The target is a bacterial zinc-binding protein.

Target sequence: MESSCTSGSKVLLYSCSGAANTGYLADQIARKLFADGVGKMTCLAAVGAGNSGYIEAARTADLAVVIDGCPVSCGEQIMDKLGIRHVHVSTTDFGIEKSKTAITAEVIDNVTEKVRTLICEKLKPVE

Starting nanobody, numbered sequentially like the target: QVQLVESGGGLVQAGGSLRLSCAASGRTFSIYDMGWFRQAPGKEREFVAAISWTGGRTYYADSVKGRFTISRDNAKNTVYLQMNSLKPEDTAVYYCAAALYSIRGRDYAEDYDYWGQGTQVTVSS

Folding the sequences together gives this model.
Amino acid sequence: MESSCTSGSKVLLYSCSGAANTGYLADQIARKLFADGVGKMTCLAAVGAGNSGYIEAARTADLAVVIDGCPVSCGEQIMDKLGIRHVHVSTTDFGIEKSKTAITAEVIDNVTEKVRTLICEKLKPVE
Amino acid sequence: QVQLVESGGGLVQAGGSLRLSCAASGRTFSIYDMGWFRQAPGKEREFVAAISWTGGRTYYADSVKGRFTISRDNAKNTVYLQMNSLKPEDTAVYYCAAALYSIRGRDYAEDYDYWGQGTQVTVSS
Repeated sequence: MESSCTSGSKVLLYSCSGAANTGYLADQIARKLFADGVGKMTCLAAVGAGNSGYIEAARTADLAVVIDGCPVSCGEQIMDKLGIRHVHVSTTDFGIEKSKTAITAEVIDNVTEKVRTLICEKLKPVE
Repeated sequence: QVQLVESGGGLVQAGGSLRLSCAASGRTFSIYDMGWFRQAPGKEREFVAAISWTGGRTYYADSVKGRFTISRDNAKNTVYLQMNSLKPEDTAVYYCAAALYSIRGRDYAEDYDYWGQGTQVTVSS
């Protein structure tokens, strides 16, 4: 099943996936959005390392979506330092408690749908 | 596209409190990071506070930390600025602003896409 809201748009998905349950969730959201055709998952670490090709891809995308599972929000910091236009998602904003909330398929689906809605709204033409 | 209307300004004595509201209409409010800026006569507009689209992250200028609280109610399409322990130095026109994207954090006015008309806050000694 395809996402029609992103057809013709270049959406890049970046996750900061640490060891915590919240980092696992960030990774799973990005992978599910990629599997569902909403965007292409790509390497946050390459952007952070200063790889010029990855930085240029981030700058030229129609939407760069950064999903942080780290308490420090490393993905957000990488993009801010480089001045790269992005939208930011923190998995802890959705009632997910570090080291407590079980990351079930239902949790992944619920949070992914909220992120999909954000992406679709950000891509809507100005009316 | 999105229209922002501030309210709640007025005259208050030093040490007092005010709560500013910013009502949003148009596009879906819940996708915007929101901010408050202020401008005193003869001064540049300065950052006051910002809140992420989920409400989960807040940001404050050093001059207002501990005294001001930003919040949002996405069901009411409204962002608030609770201002406590007001000082004459807080006197300014306060502006609500909305951003589609983050570029360099949230404290740069030029990164905000939509602005309200402003509401005057005057703090007397």

All structures and outcomes here come from computational prediction, not measurement.

## Trial 1: I103H

The first swap, I103H, replaces a CDR3 isoleucine that rests against the target's Gly83 and Arg85. Predicted binding comes out about equal to that of the parent, meaning the best design so far, which stays unchanged. His103 retains the Arg85 contact but not Gly83, and the binder's Gly105 loses its backbone hydrogen bond to the target's Asp80. A flat ring against arginine may offset these losses.

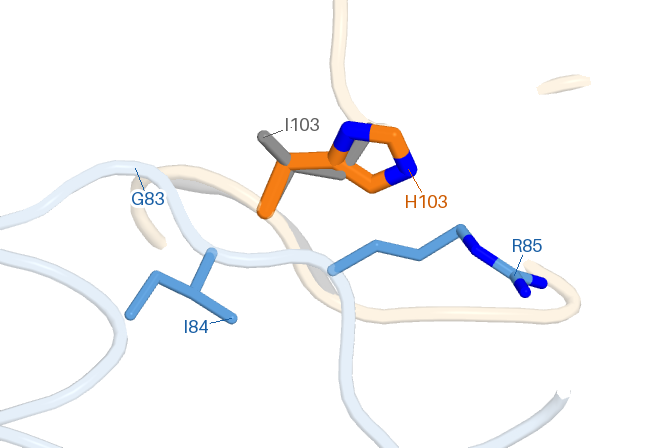
I103H beside the target's Gly83, Ile84 and Arg85, with the old side chain gray, the new one orange and target residues blue. Each close-up shows one of several predicted models, with close polar atoms joined by dashes; only those that persist from model to model count as bonds in the text.

## Trial 2: S52E

In CDR2, S52E replaces a serine that only grazes the target's Asp93. The prediction flags a possible loss of affinity, and the swap is dropped. Glu52 hydrogen-bonds to the target's His88 but lies close to its Glu76 and Asp93, while the binder's Trp53 loses contact with the target's Phe94. Repulsion between the carboxylates probably outweighs the new bond.

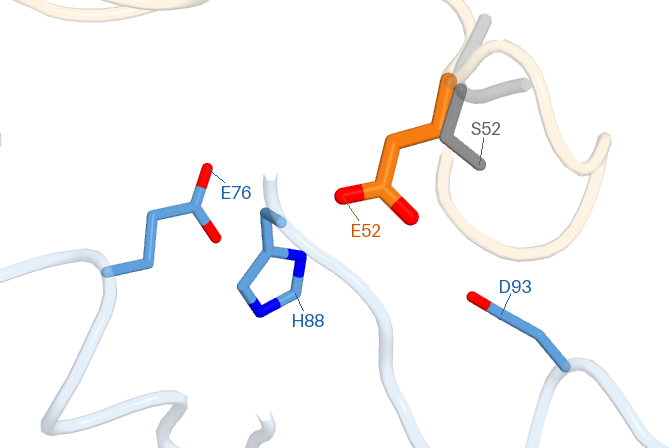
S52E with the target's Glu76, His88 and Asp93.

## Trial 3: T54H

T54H alters a CDR2 threonine that both touches and hydrogen-bonds to the target's Asp93. Carrying it, the binder is expected to attach far less firmly, so Thr54 stays. Histidine makes both of the same contacts, but the neighbouring Trp53 no longer reaches the target's Phe94. The larger ring may crowd the loop, although the contacts hardly explain so large a loss.

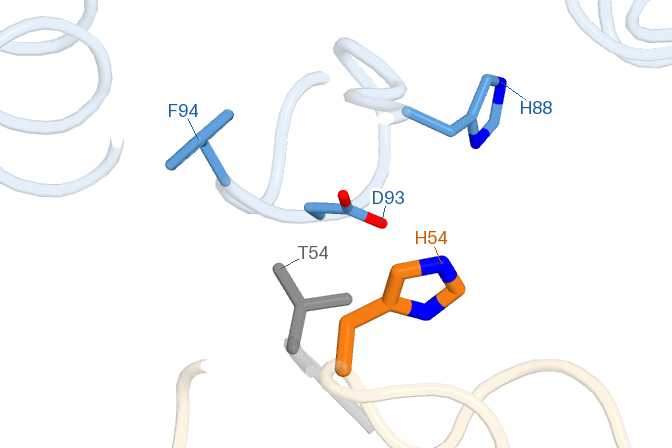
T54H with the target's His88, Asp93 and Phe94.

## Trial 4: S52N

S52N returns to the CDR2 serine at the edge of the target's Asp93. Against the parent, this variant wins on predicted affinity and becomes the new parent. Asn52 forms a hydrogen bond to Asp93, with no other change in contacts. Its amide reaches farther than the serine hydroxyl and, unlike glutamate, donates a hydrogen bond without bringing negative charge, which plausibly accounts for all three residues tried here.

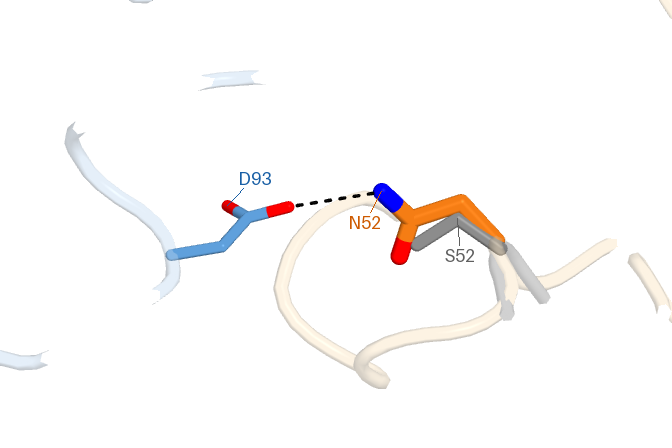
S52N beside the target's Asp93.

## Trial 5: G56A/D111G

G56A/D111G changes a CDR2 glycine that brushes the target's Asp93 and a CDR3 aspartate with no lasting target contact. Modelled binding comes out stronger than for the parent, and both swaps are carried forward.

Ala56 and the adjacent Arg57 now lie against Asp93, while Gly111 remains out of contact. The binder's Arg104 gains a backbone hydrogen bond to the target's Asp80 and touches its Gly83, though the binder's Tyr101 gives up a hydrogen bond to Arg85. The added methyl may improve the fit, and removing an aspartate may alter CDR3's shape or charge favorably, but their effects cannot be separated.

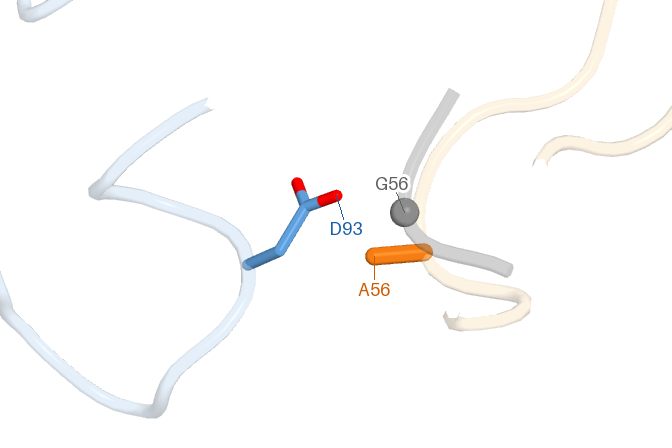
G56A beside the target's Asp93.

## Trial 6: T28I/W53F

T28I/W53F pairs swaps in CDR1 and CDR2. In the parent, Thr28 only skims the target's Glu121, whereas Trp53 hydrogen-bonds to the backbone of its His88 and lies against Phe94 and Leu118. The prediction suggests little change in affinity, and neither swap is kept.

Ile28 leans on Glu121, and Phe53, lacking the indole's hydrogen-bond donor, settles against the target's Val89 and Leu118. The binder's Arg57 trades its hydrogen bond to Ser73 for one to His88 and a salt bridge with Asp93, while Thr54 loses its Asp93 bond and its contact with Phe94. Gains and losses appear to cancel.

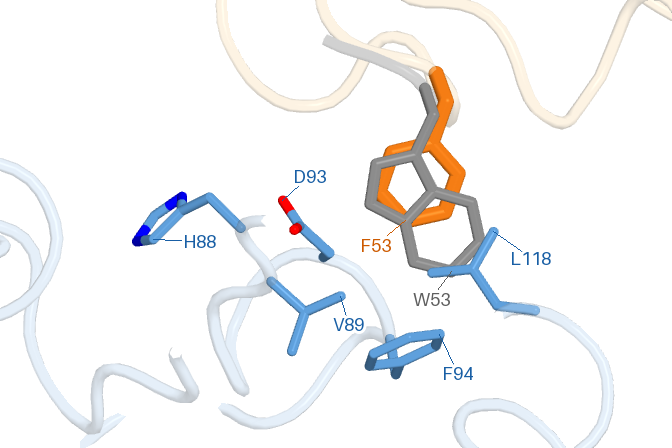
W53F among the target's His88, Val89, Asp93, Phe94 and Leu118.

## Trial 7: I31D

I31D replaces the CDR1 isoleucine that nestles against the target's helical Leu118, Glu121 and Lys122, its backbone hydrogen-bonded to Lys122. With this swap, the binder is predicted to hold far less firmly, and Ile31 is retained. The variant has no reliable modelled pose, so its contacts cannot be described. A likely cause is that aspartate removes nonpolar surface while placing negative charge near Glu121.

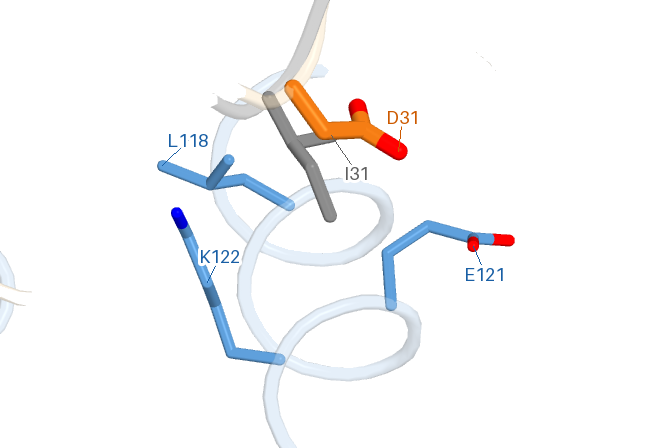
I31D with the target's Leu118, Glu121 and Lys122.

## Trial 8: A56G/R104G

A56G/R104G removes the CDR2 methyl resting on the target's Asp93 and the side chain of a CDR3 arginine that touches Gly83 and bonds to Asp80 through its backbone. The variant loses to the parent on computed affinity and is discarded.

Gly104 keeps the backbone bond but not the Gly83 contact, and Gly56 scarcely reaches Asp93. The binder's Arg57 leaves Asp93 and gains a salt bridge with Glu76, and Thr54 parts from the target's Phe94. Reduced packing and greater loop flexibility could both contribute, and neither swap can be blamed alone.

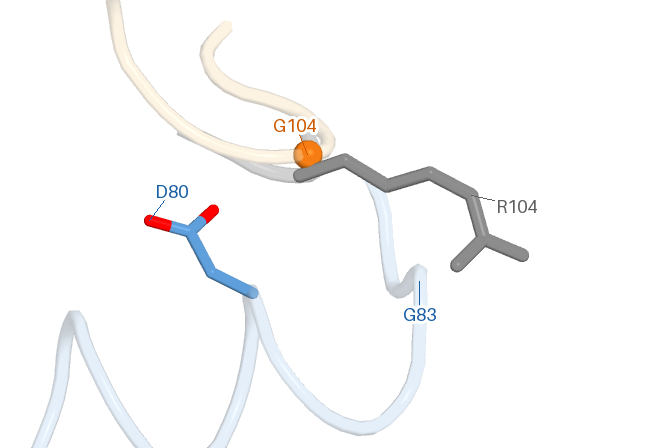
R104G beside the target's Asp80 and Gly83.

## Trial 9: A56G/I103T

A56G/I103T again removes the methyl at the target's Asp93, this time also changing the CDR3 isoleucine that covers Gly83 and Arg85. Predicted binding comes out far weaker, and the parent stands.

Thr103 finds no stable contact, and Gly56 and Arg57 lose their packing against Asp93. In CDR3, Leu100 no longer rests on the target's Lys122, and Arg104 loses its bond to Asp80. The steeper fall than in trial 8 hints that threonine is too small or polar here, though it is not tested alone.

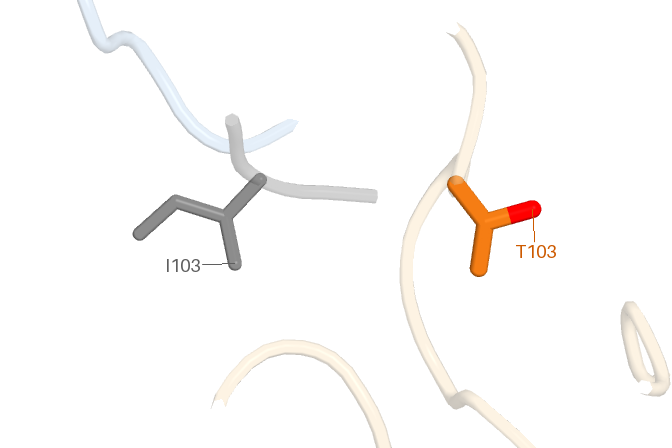
I103T with the old binder laid onto the new pose, where no target residue is close enough to draw.

## Trial 10: I103F

I103F places an aromatic ring where the CDR3 isoleucine meets the target's Gly83 and Arg85. The model points to a possible affinity gain, and the variant becomes the parent. Phe103 touches the same two residues, so the likely difference is quality of fit. A broad nonpolar ring can lie across both the exposed backbone at glycine and the long arginine side chain, perhaps more fully than isoleucine or the smaller, more polar histidine.

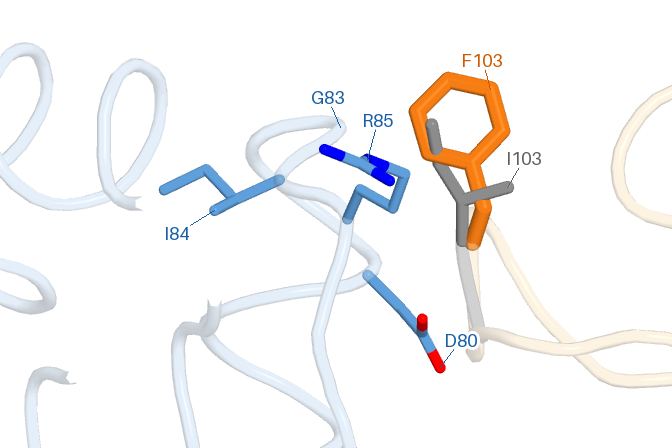
I103F with the target's Asp80, Gly83, Ile84 and Arg85.

## Trial 11: I31E

I31E revisits the CDR1 isoleucine seated on the target's Leu118, Glu121 and Lys122. Carrying it, the binder is expected to attach much less firmly, and the swap is rejected.

Glu31 keeps the backbone bond to Lys122 but packs only against the like-charged Glu121. In CDR2, Thr54 loses its Asp93 bond and Phe94 contact, and Arg57 exchanges a bond to the target's Pro71 backbone for one to His88. Both acidic swaps thus suggest that nonpolar packing suits this site better than negative charge, despite the nearby lysine.

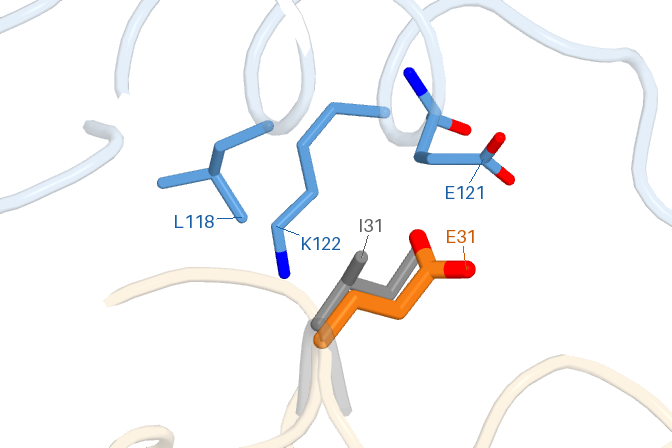
I31E with the target's Leu118, Glu121 and Lys122.

## Trial 12: L100W

L100W enlarges a CDR3 leucine that lies against the target's Lys122 and hydrogen-bonds to it through the backbone. Against the parent, the variant loses on predicted affinity, so Leu100 stays.

Trp100 preserves both interactions, and the binder's Ser102 gains contacts with the target's Val87 and His88. However, Tyr101 comes away from the target's Leu63 and Val87, and Arg57 loses its bond to Pro71. The bulky indole probably shifts the loop at the expense of the tyrosine's hydrophobic packing.

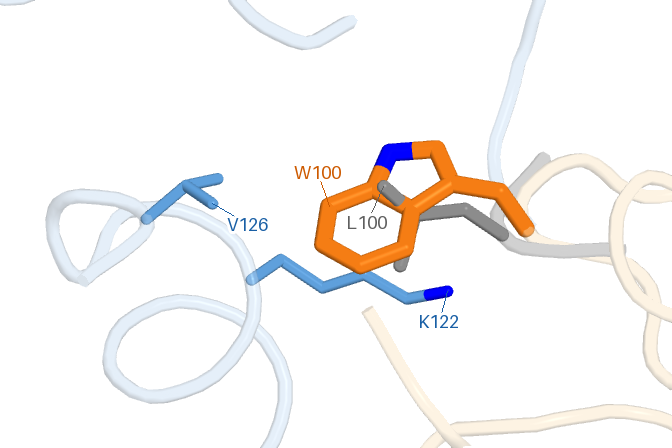
L100W beside the target's Lys122 and Val126.

## Trial 13: N52S/F103T

N52S/F103T changes the CDR2 asparagine bonded to the target's Asp93 and the CDR3 phenylalanine covering Gly83 and Arg85. Computed binding comes out far weaker than for the parent, and neither swap is adopted. Ser52 only grazes Asp93, Thr103 touches Gly83 alone, and the binder's Arg57 loses its bond to Pro71. The result is consistent with undoing two earlier gains, although the share of each is unknown.

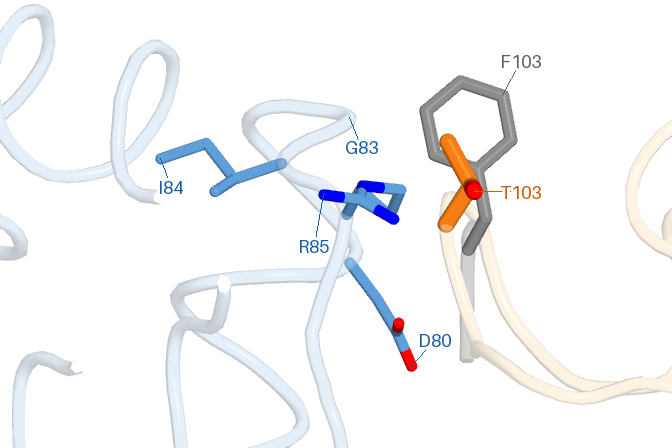
F103T with the target's Asp80, Gly83, Ile84 and Arg85.

## Trial 14: Y32F

Y32F removes the hydroxyl from a CDR1 tyrosine that makes no persistent target contact. Predicted affinity appears essentially unaffected, and the parent is retained. Phe32 also stays clear of the target, suggesting that the hydroxyl contributes little.

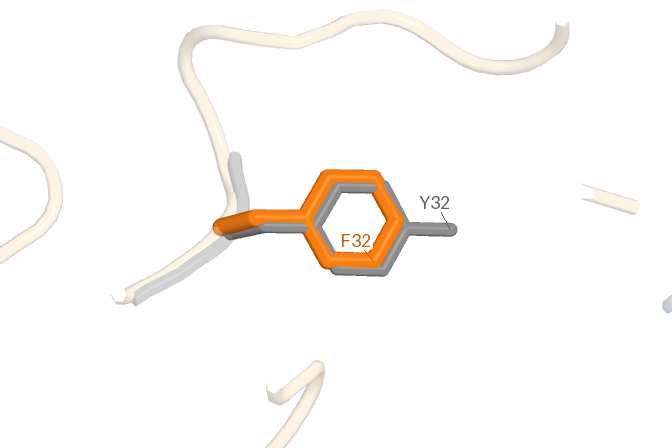
Y32F, with no target residue near enough to draw.

## Trial 15: Y101P

Y101P replaces the CDR3 tyrosine that spreads across the target's Leu63, Arg85, His86 and Val87. With proline, the binder is predicted to attach far less firmly, so Tyr101 remains. No dependable pose emerges. Proline removes the broad aromatic surface and constrains the backbone, which may also disturb the main-chain pairing of the adjacent Ser102 with the target's His86.

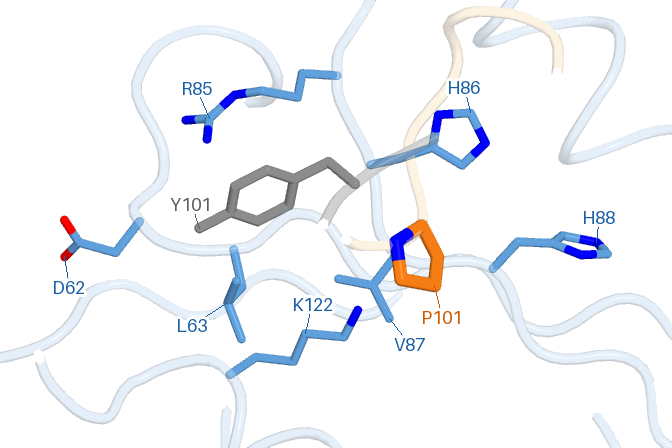
Y101P laid onto the parent's pose, with target residues including Leu63, Arg85, His86 and Val87.

## Trial 16: F103N

F103N substitutes a small amide for the CDR3 ring lying on the target's Gly83 and Arg85. The variant falls behind the parent on modelled affinity and is set aside. Asn103 touches only Arg85. Histidine does likewise yet matches isoleucine, so the size and character of the side chain probably matter more than the Gly83 contact alone.

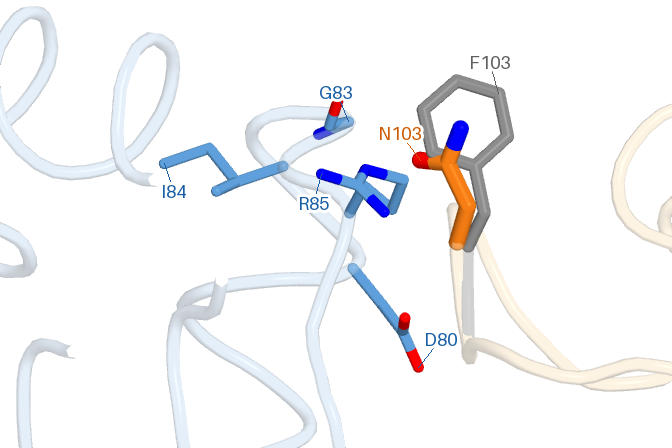
F103N with the target's Asp80, Gly83, Ile84 and Arg85.

## The final design and the target's preferences

The best design, from trial 10, carries S52N/G56A/I103F/D111G. Its interface is modelled with confidence, and it is predicted to bind far more strongly than the starting nanobody.

Final sequence: QVQLVESGGGLVQAGGSLRLSCAASGRTFSIYDMGWFRQAPGKEREFVAAINWTGARTYYADSVKGRFTISRDNAKNTVYLQMNSLKPEDTAVYYCAAALYSFRGRDYAEGYDYWGQGTQVTVSS

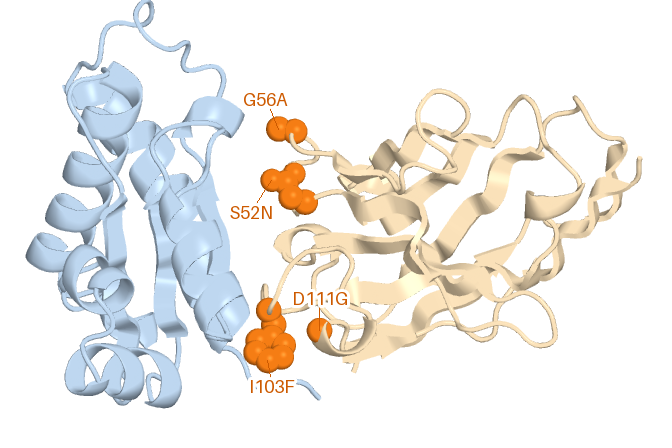
The final complex, with the target pale blue, the binder pale orange and side chains that differ from the start as orange spheres.

In CDR1, the predictions favor nonpolar Ile31 against the target's Leu118, Glu121 and Lys122. In CDR2, they favor compact, neutral residues around the target's Asp93, with Asn52 and Thr54 supplying hydrogen bonds and Ala56, gained only alongside Gly111, adding packing. An aromatic residue at binder position 53 covers the target's Leu118.

In CDR3, the predictions favor Tyr101 across the target's Leu63, Arg85, His86 and Val87, phenylalanine at 103 over Gly83 and Arg85, and leucine at 100 beside Lys122. The loop's backbone also bonds to the target's His86 and Asp80, and Arg106 forms a salt bridge with Glu76, though that pairing is untested. The changes to avoid, on these predictions, are acidic residues at binder positions 31 and 52, added bulk at 54 and 100, proline at 101, and small polar side chains at 103.